Interviewer: The target is an ESAT-6-like protein from Actinomycetota.

Target sequence: MSMYGANPEQLARLGTTLKQQMETINSLMGTVTSVLGGTTWVGPARDQFEGDWNSTFRSALNRLSQAFEAAGQDCVLRSQDLQRVMGAR

Starting minibinder: PSPEELKELLRELPEARAELKEIIRLVKAYIKAAAAAAAGGHGGGAPPPDESKFIRMLRLLASLLKRYYEIIRILMEIIEEEEEEEEEEEEEEQ

Backbone model:
């Protein structure tokens, strides 16, 4: 284990945890969109909130969500590859 | 990746997710309160109700982003270590 760093089970757990993070980030972004669109709220305060959200947070969260999905998929694929080499001979 | 780095990520990610769920709850509450105040006859120009909760929400979001940037930095180190270790494993069966 220490000679390799992570074993296949640890890589699979990390991959799953990273994808859960991606899903929760997407849930936040979807929740803001849904509540903002489903609530009758008009005026400059609403426009400012939506502007601050989009300019500061949504794009950063979307990039992080994509990064977590990609890293999670990489961990899962590496775990599967190690299992084929080590276990399924 | 090292066992220490993996343990750190497995601890940090659930904590960040818990903060994210709290932020989801606060955003929903804030938007609904602001909409109710606007419908109550205050046209534009009026600040949102409970401005301290809005500022608190923004501070939580900013703190969350800082935490995520640290997590990404650790992930990049892990990926580089995995690539180096793959090259060494090919010769173990001699």

Designer: Every structure and outcome here is a computational prediction, and none comes from an assay.

Interviewer: What happens with I24V/A34G/A35V/L61Q?

Designer: In the binder's first helix, Ile24 touches target Leu28 and Thr31, while Ala34 and Ala35 meet target Trp41. Leu61, in the second helix, lies against target Phe57. The mutant underperforms badly in silico, with no reliable pose, so the starting design remains the parent. Glutamine brings polarity to a greasy contact and glycine can loosen a helix, but the edits cannot be judged separately.

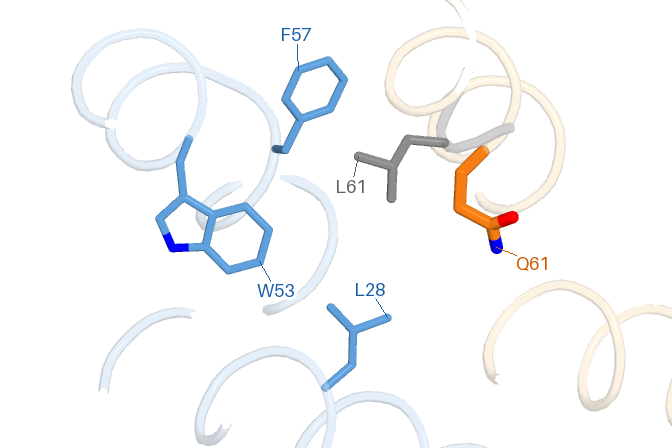
L61Q beside target Leu28, Trp53 and Phe57, with the old side chain gray, the new one orange and target residues blue. Here and below, any dashes link polar atoms that lie close in one sampled model; the text goes by what most predictions agree on, which may be fewer bonds.

Interviewer: And Y30I/L61W?

Designer: Binder Tyr30 rests on target Phe49, and binder Leu61 on target Phe57. The modelled interface deteriorates, and both edits are dropped. No dependable pose emerges. Tryptophan may be too bulky here, or isoleucine may be a poor substitute for the ring.

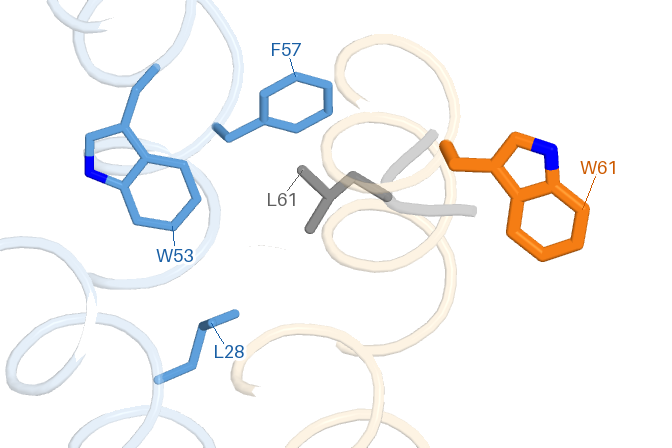
L61W laid onto the parent's pose, near target Leu28, Trp53 and Phe57.

Interviewer: How does L6V/L10I/A34G/Y68N fare?

Designer: Binder Leu6 contacts target Gln10 and Leu14, Leu10 grazes target Arg13, Leu14 and Thr17, and Ala34 meets target Trp41. In the second helix, Tyr68 hydrogen-bonds to target Gln21 and packs against target Ile25, Leu64 and Phe68. This mutant underperforms in silico, so the parent stays. Its placement is uncertain. Asparagine probably cannot fill the tyrosine's space, though the other edits could contribute.

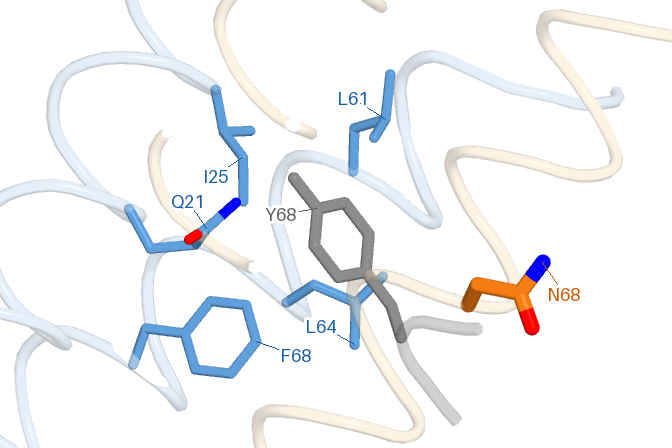
Y68N laid onto the parent's pose, among target Gln21, Ile25, Leu61, Leu64 and Phe68.

Interviewer: What about L6V/I31A?

Designer: Binder Leu6 sits on target Gln10 and Leu14, and Ile31, further along the first helix, touches target Val35, Leu36, Trp41 and Phe49. The modelled interface improves, making this the parent. The pose shifts: Val6 adds target Ala6, and Ala31 keeps only target Val35. Binder Val27, Tyr30 and Phe54 gain target Val35, Trp41 and Ala45, respectively. Smaller side chains may let the helices settle differently, but neither edit earns the credit alone.

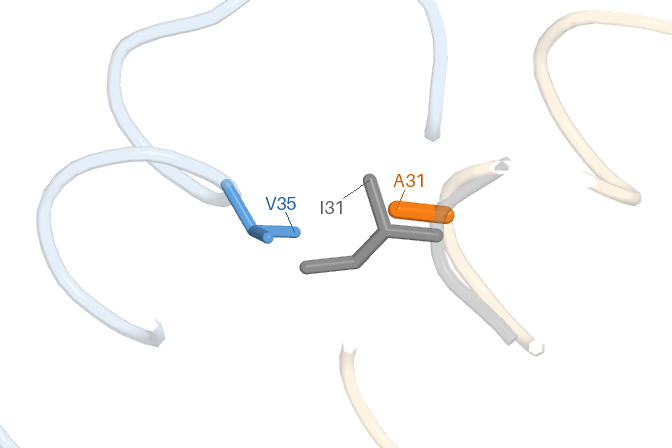
I31A beside target Val35, with the old binder laid onto the new pose.

Interviewer: What does L65I do?

Designer: Leu65, midway along the binder's second helix, contacts target Phe57, Ala60 and Leu61. The mutant performs about the same in silico and is not kept. Isoleucine holds those partners and adds target Leu64, while some packing elsewhere is lost. A hydrophobic side chain of equal size seems to serve equally well.

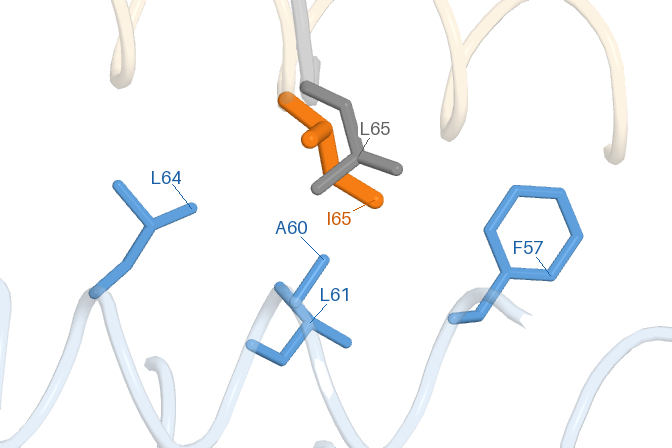
L65I with target Phe57, Ala60, Leu61 and Leu64.

Interviewer: And I23V/I24M/V27T/L65W?

Designer: Binder Ile23 and Ile24 touch target Leu28, with Ile24 also on target Ser27. Binder Val27 meets target Val32 and Val35, and Leu65 covers target Phe57, Ala60 and Leu61. The modelled interface deteriorates sharply, and the parent stands. There is no trustworthy pose, but crowding by tryptophan and threonine's hydroxyl among valines are both plausible causes.

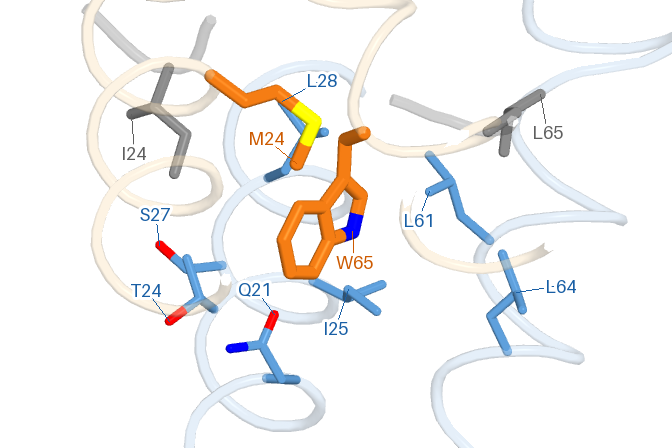
L65W and I24M laid onto the parent's pose, near target Gln21, Thr24, Ile25, Ser27, Leu28, Leu61 and Leu64.

Interviewer: How about Y30L?

Designer: In this parent, binder Tyr30 leans on Trp41 in the target's loop. The prediction is essentially level, so tyrosine stays. Leucine reaches the same tryptophan, and binder Pro49 joins it there, suggesting that this contact does not require an aromatic ring on the binder.

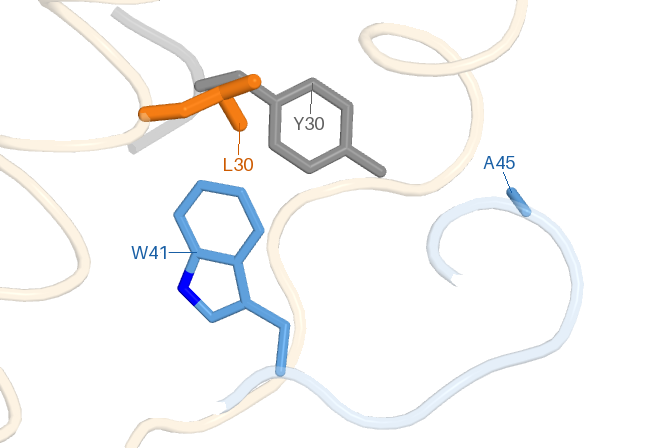
Y30L beside target Trp41 and Ala45.

Interviewer: What comes of L65E?

Designer: Binder Leu65 lies on the patch formed by target Phe57, Ala60 and Leu61. The mutant underperforms by a wide margin in silico and is discarded. Glutamate only brushes target Thr56, Phe57 and Ala60. Since isoleucine is tolerated, the likely trouble is a charge, costly to strip of water, facing a nonpolar surface.

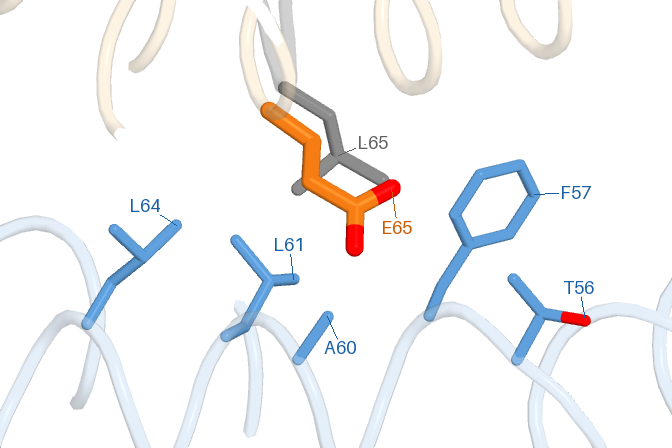
L65E with target Thr56, Phe57, Ala60, Leu61 and Leu64.

Interviewer: And L13D/E81Y?

Designer: Leu13, in the binder's first helix, packs against target Thr17, Leu18 and Gln21, and has a backbone hydrogen bond to that glutamine. Binder Glu81 has no lasting target contact. The modelled interface deteriorates severely, and neither edit is kept. No convincing pose remains. Aspartate is the likelier culprit, since it puts charge where leucine packs, but it is not tested alone.

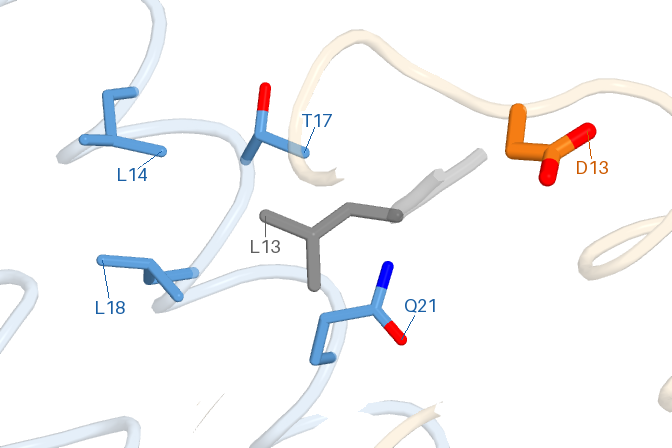
L13D laid onto the parent's pose, near target Leu14, Thr17, Leu18 and Gln21.

Interviewer: What about P3S/L10I/Y68N/R73K?

Designer: Binder Pro3 touches target Gly5, and Leu10 touches target Arg13 and Leu14. Tyr68 bonds to target Gln21 amid hydrophobic neighbours, while binder Arg73 has no steady partner on the target. In silico the mutant underperforms heavily, leaving the parent in place. Again the pose is unreliable. Losing the tyrosine is chemically the most drastic change, although both mutants with Y68N also carry L10I.

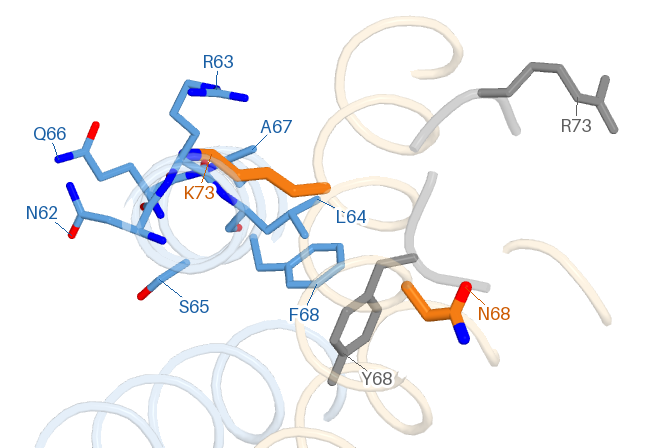
Y68N and R73K laid onto the parent's pose, near target Asn62 through Phe68.

Interviewer: What does L61V do?

Designer: Binder Leu61 now contacts target Phe49 and Phe57. The mutant roughly matches the parent in silico and is not adopted. Valine touches target Leu28 instead, in a different pose, so the tie does not show that it does leucine's job.

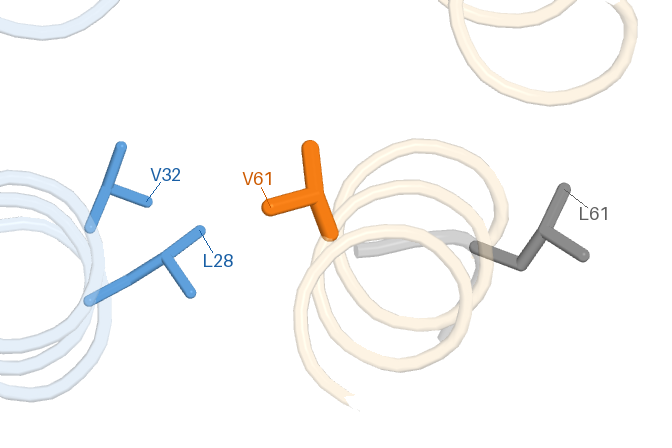
L61V near target Leu28 and Val32, with the old binder laid onto the new pose.

Interviewer: And K28N?

Designer: Lys28, in the binder's first helix, lies against target Thr31. The modelled interface deteriorates, so lysine stays. Asparagine hardly reaches the threonine, and contacts gained elsewhere do not compensate. Lysine's long carbon stem probably supplies useful packing, and asparagine is also less suited to a helix.

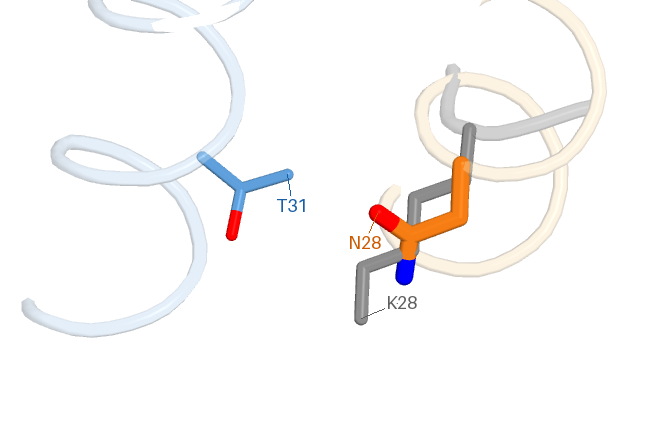
K28N beside target Thr31.

Interviewer: How does L58S fare?

Designer: Leu58, in the binder's second helix, rests on target Phe49. This mutant outperforms the parent in silico and replaces it. Serine only skims target Phe49 and Phe57, but binder Met57 gains target Phe49, Phe54 gains target Arg46, and Val27 gains target Thr31. Removing bulk may let the neighbours pack more closely.

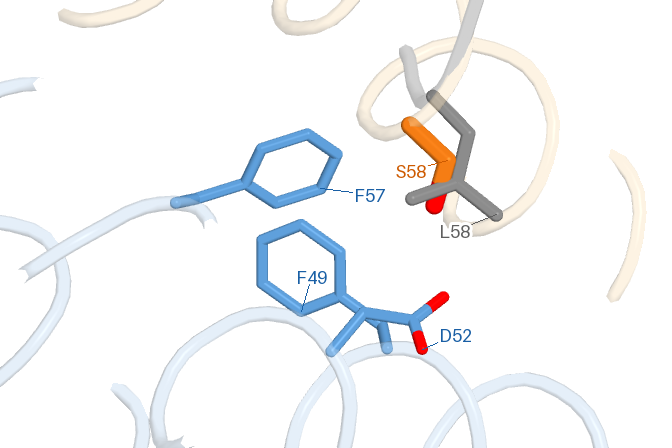
L58S with target Phe49, Asp52 and Phe57.

Interviewer: What about E86I?

Designer: Glu86, late in the binder's second helix, forms a salt bridge with target Arg78. The modelled interface improves, and the edit is carried forward. Isoleucine packs against the same arginine. An exposed salt bridge often contributes little because water competes for both charges, so covering the arginine's carbon stem may be worth more.

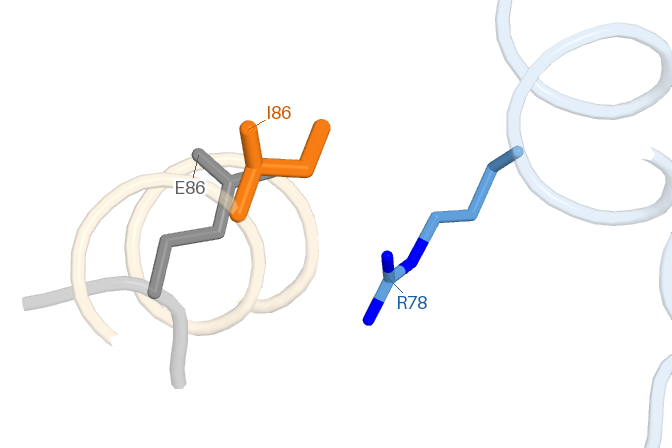
E86I beside target Arg78, with the old binder laid onto the new pose.

Interviewer: And I72Y?

Designer: Binder Ile72 nestles against target Leu64 and Phe68. The mutant underperforms in silico and is set aside. Tyrosine keeps target Leu64 and reaches Ala67 but loses Phe68, so the long ring probably fits this spot less well than a compact side chain.

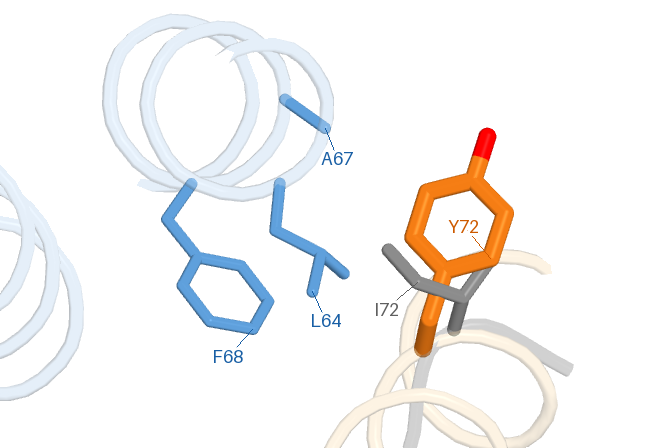
I72Y with target Leu64, Ala67 and Phe68.

Interviewer: What happens with I24A/E51R/Y68M/I72L?

Designer: Binder Ile24 contacts target Ser27 and Leu28. Binder Glu51 touches target Gly43 and Ala45, hydrogen-bonding to the alanine's backbone. Tyr68 bonds to target Gln21 and, like Ile72, packs on target Leu64 and Phe68. The modelled interface deteriorates, and the parent is retained. Met68 and Leu72 preserve the hydrophobic contacts, but the tyrosine's hydrogen bond is gone, and Ala24 and Arg51 make only glancing contact. Any of these losses could matter.

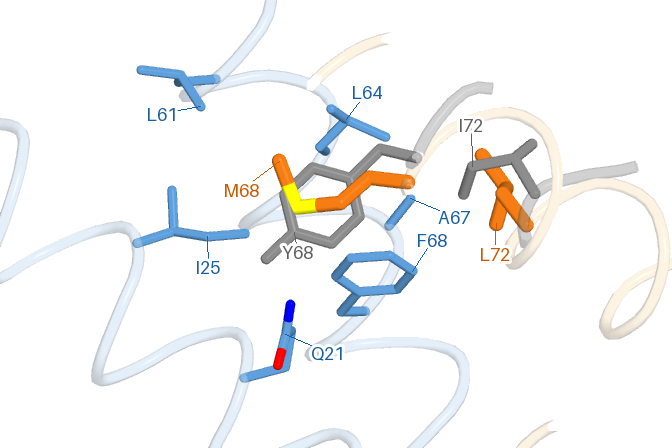
Y68M and I72L among target Gln21, Ile25, Leu61, Leu64, Ala67 and Phe68.

Interviewer: And P3A/V6I/L10I/E82V?

Designer: Binder Pro3 touches target Gly5 and Ala6, Val6 touches target Ala6, Gln10 and Leu14, and Leu10 meets target Arg13 and Leu14. In the second helix, Glu82 contacts target Leu11 and Arg78, close to the like charge of target Asp74. The mutant outperforms the parent in silico, and all its edits are kept. Ala3 makes little contact, Ile6 holds target Gln10 and Leu14, Ile10 adds target Gln10, and Val82 adds target Leu82. Trading repulsion for packing may help, though binder Glu83 now lies near target Asp74 and no edit is isolated. L10I is evidently tolerated in this setting, which strengthens the suspicion of Y68N.

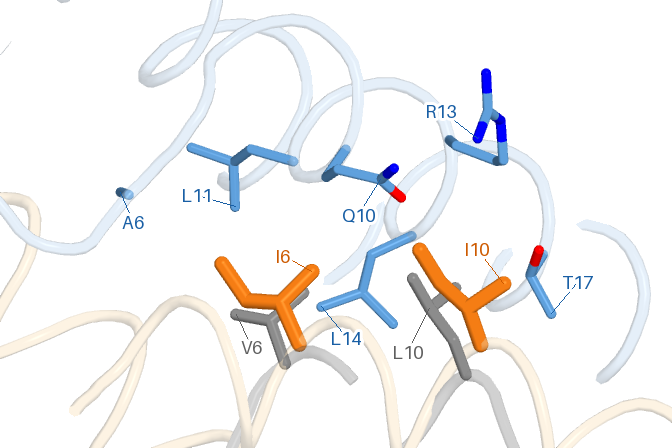
V6I and L10I with target Ala6, Gln10, Leu11, Arg13, Leu14 and Thr17.

Interviewer: What does E93N do?

Designer: Glu93, near the binder's C-terminus, scarcely touches target Val85. The modelled interface is about as good as before, so the parent stays. Asparagine hydrogen-bonds to that valine's backbone, but a bond at an exposed helix end probably adds little.

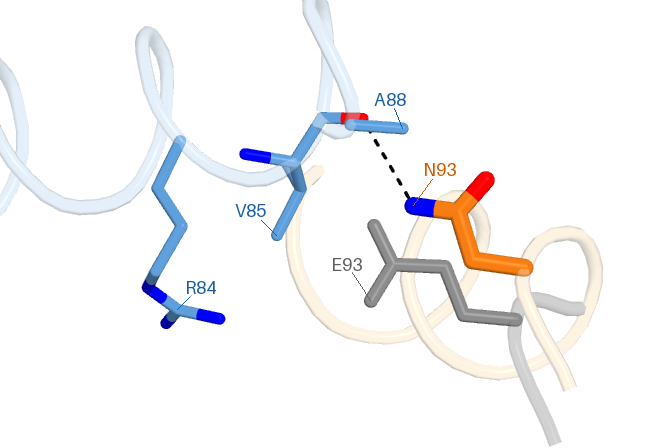
E93N near target Arg84, Val85 and Ala88.

Interviewer: Which design comes out best overall?

Designer: The one carrying P3A/L6I/L10I/I31A/L58S/E82V/E86I relative to the start. It far outperforms the starting design in silico, and its interface is predicted with confidence.

Final sequence: PSAEEIKELIRELPEARAELKEIIRLVKAYAKAAAAAAAGGHGGGAPPPDESKFIRMSRLLASLLKRYYEIIRILMEIIEEVEEEIEEEEEEEQ

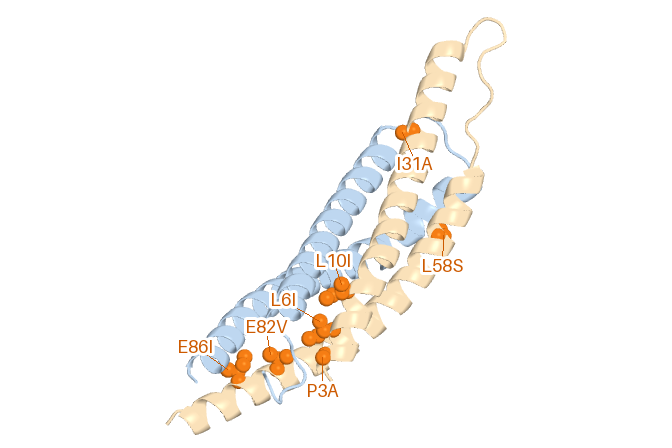
The whole final complex, with the target pale blue, the binder pale orange and side chains that differ from the start as orange spheres.

Interviewer: What does this target want from a binder?

Designer: The predictions favor a long, mostly hydrophobic face across both helices. On the first, binder positions 6, 10, 13, 20, 23, 24 and 27 lay aliphatic side chains along the target from Leu14 to Val35, and Lys28 does better than asparagine at target Thr31. On the second, Phe54, Met57 and Leu61 cover target Phe49. Position 65 suits leucine or isoleucine, and position 72 prefers isoleucine to tyrosine. Tyr68 combines packing with a hydrogen bond to target Gln21, although its value is inferred only from combined edits.

They also favor a small residue at binder position 58 and a hydrophobic one at 86, beside target Arg78. Alanine at 31 and valine at 82 have support only alongside other edits. The clearest thing to avoid is negative charge at 65, and probably at 13. Tryptophan at 61 or 65 and asparagine at 68 appear only in mutants that underperform in silico, so they too deserve caution.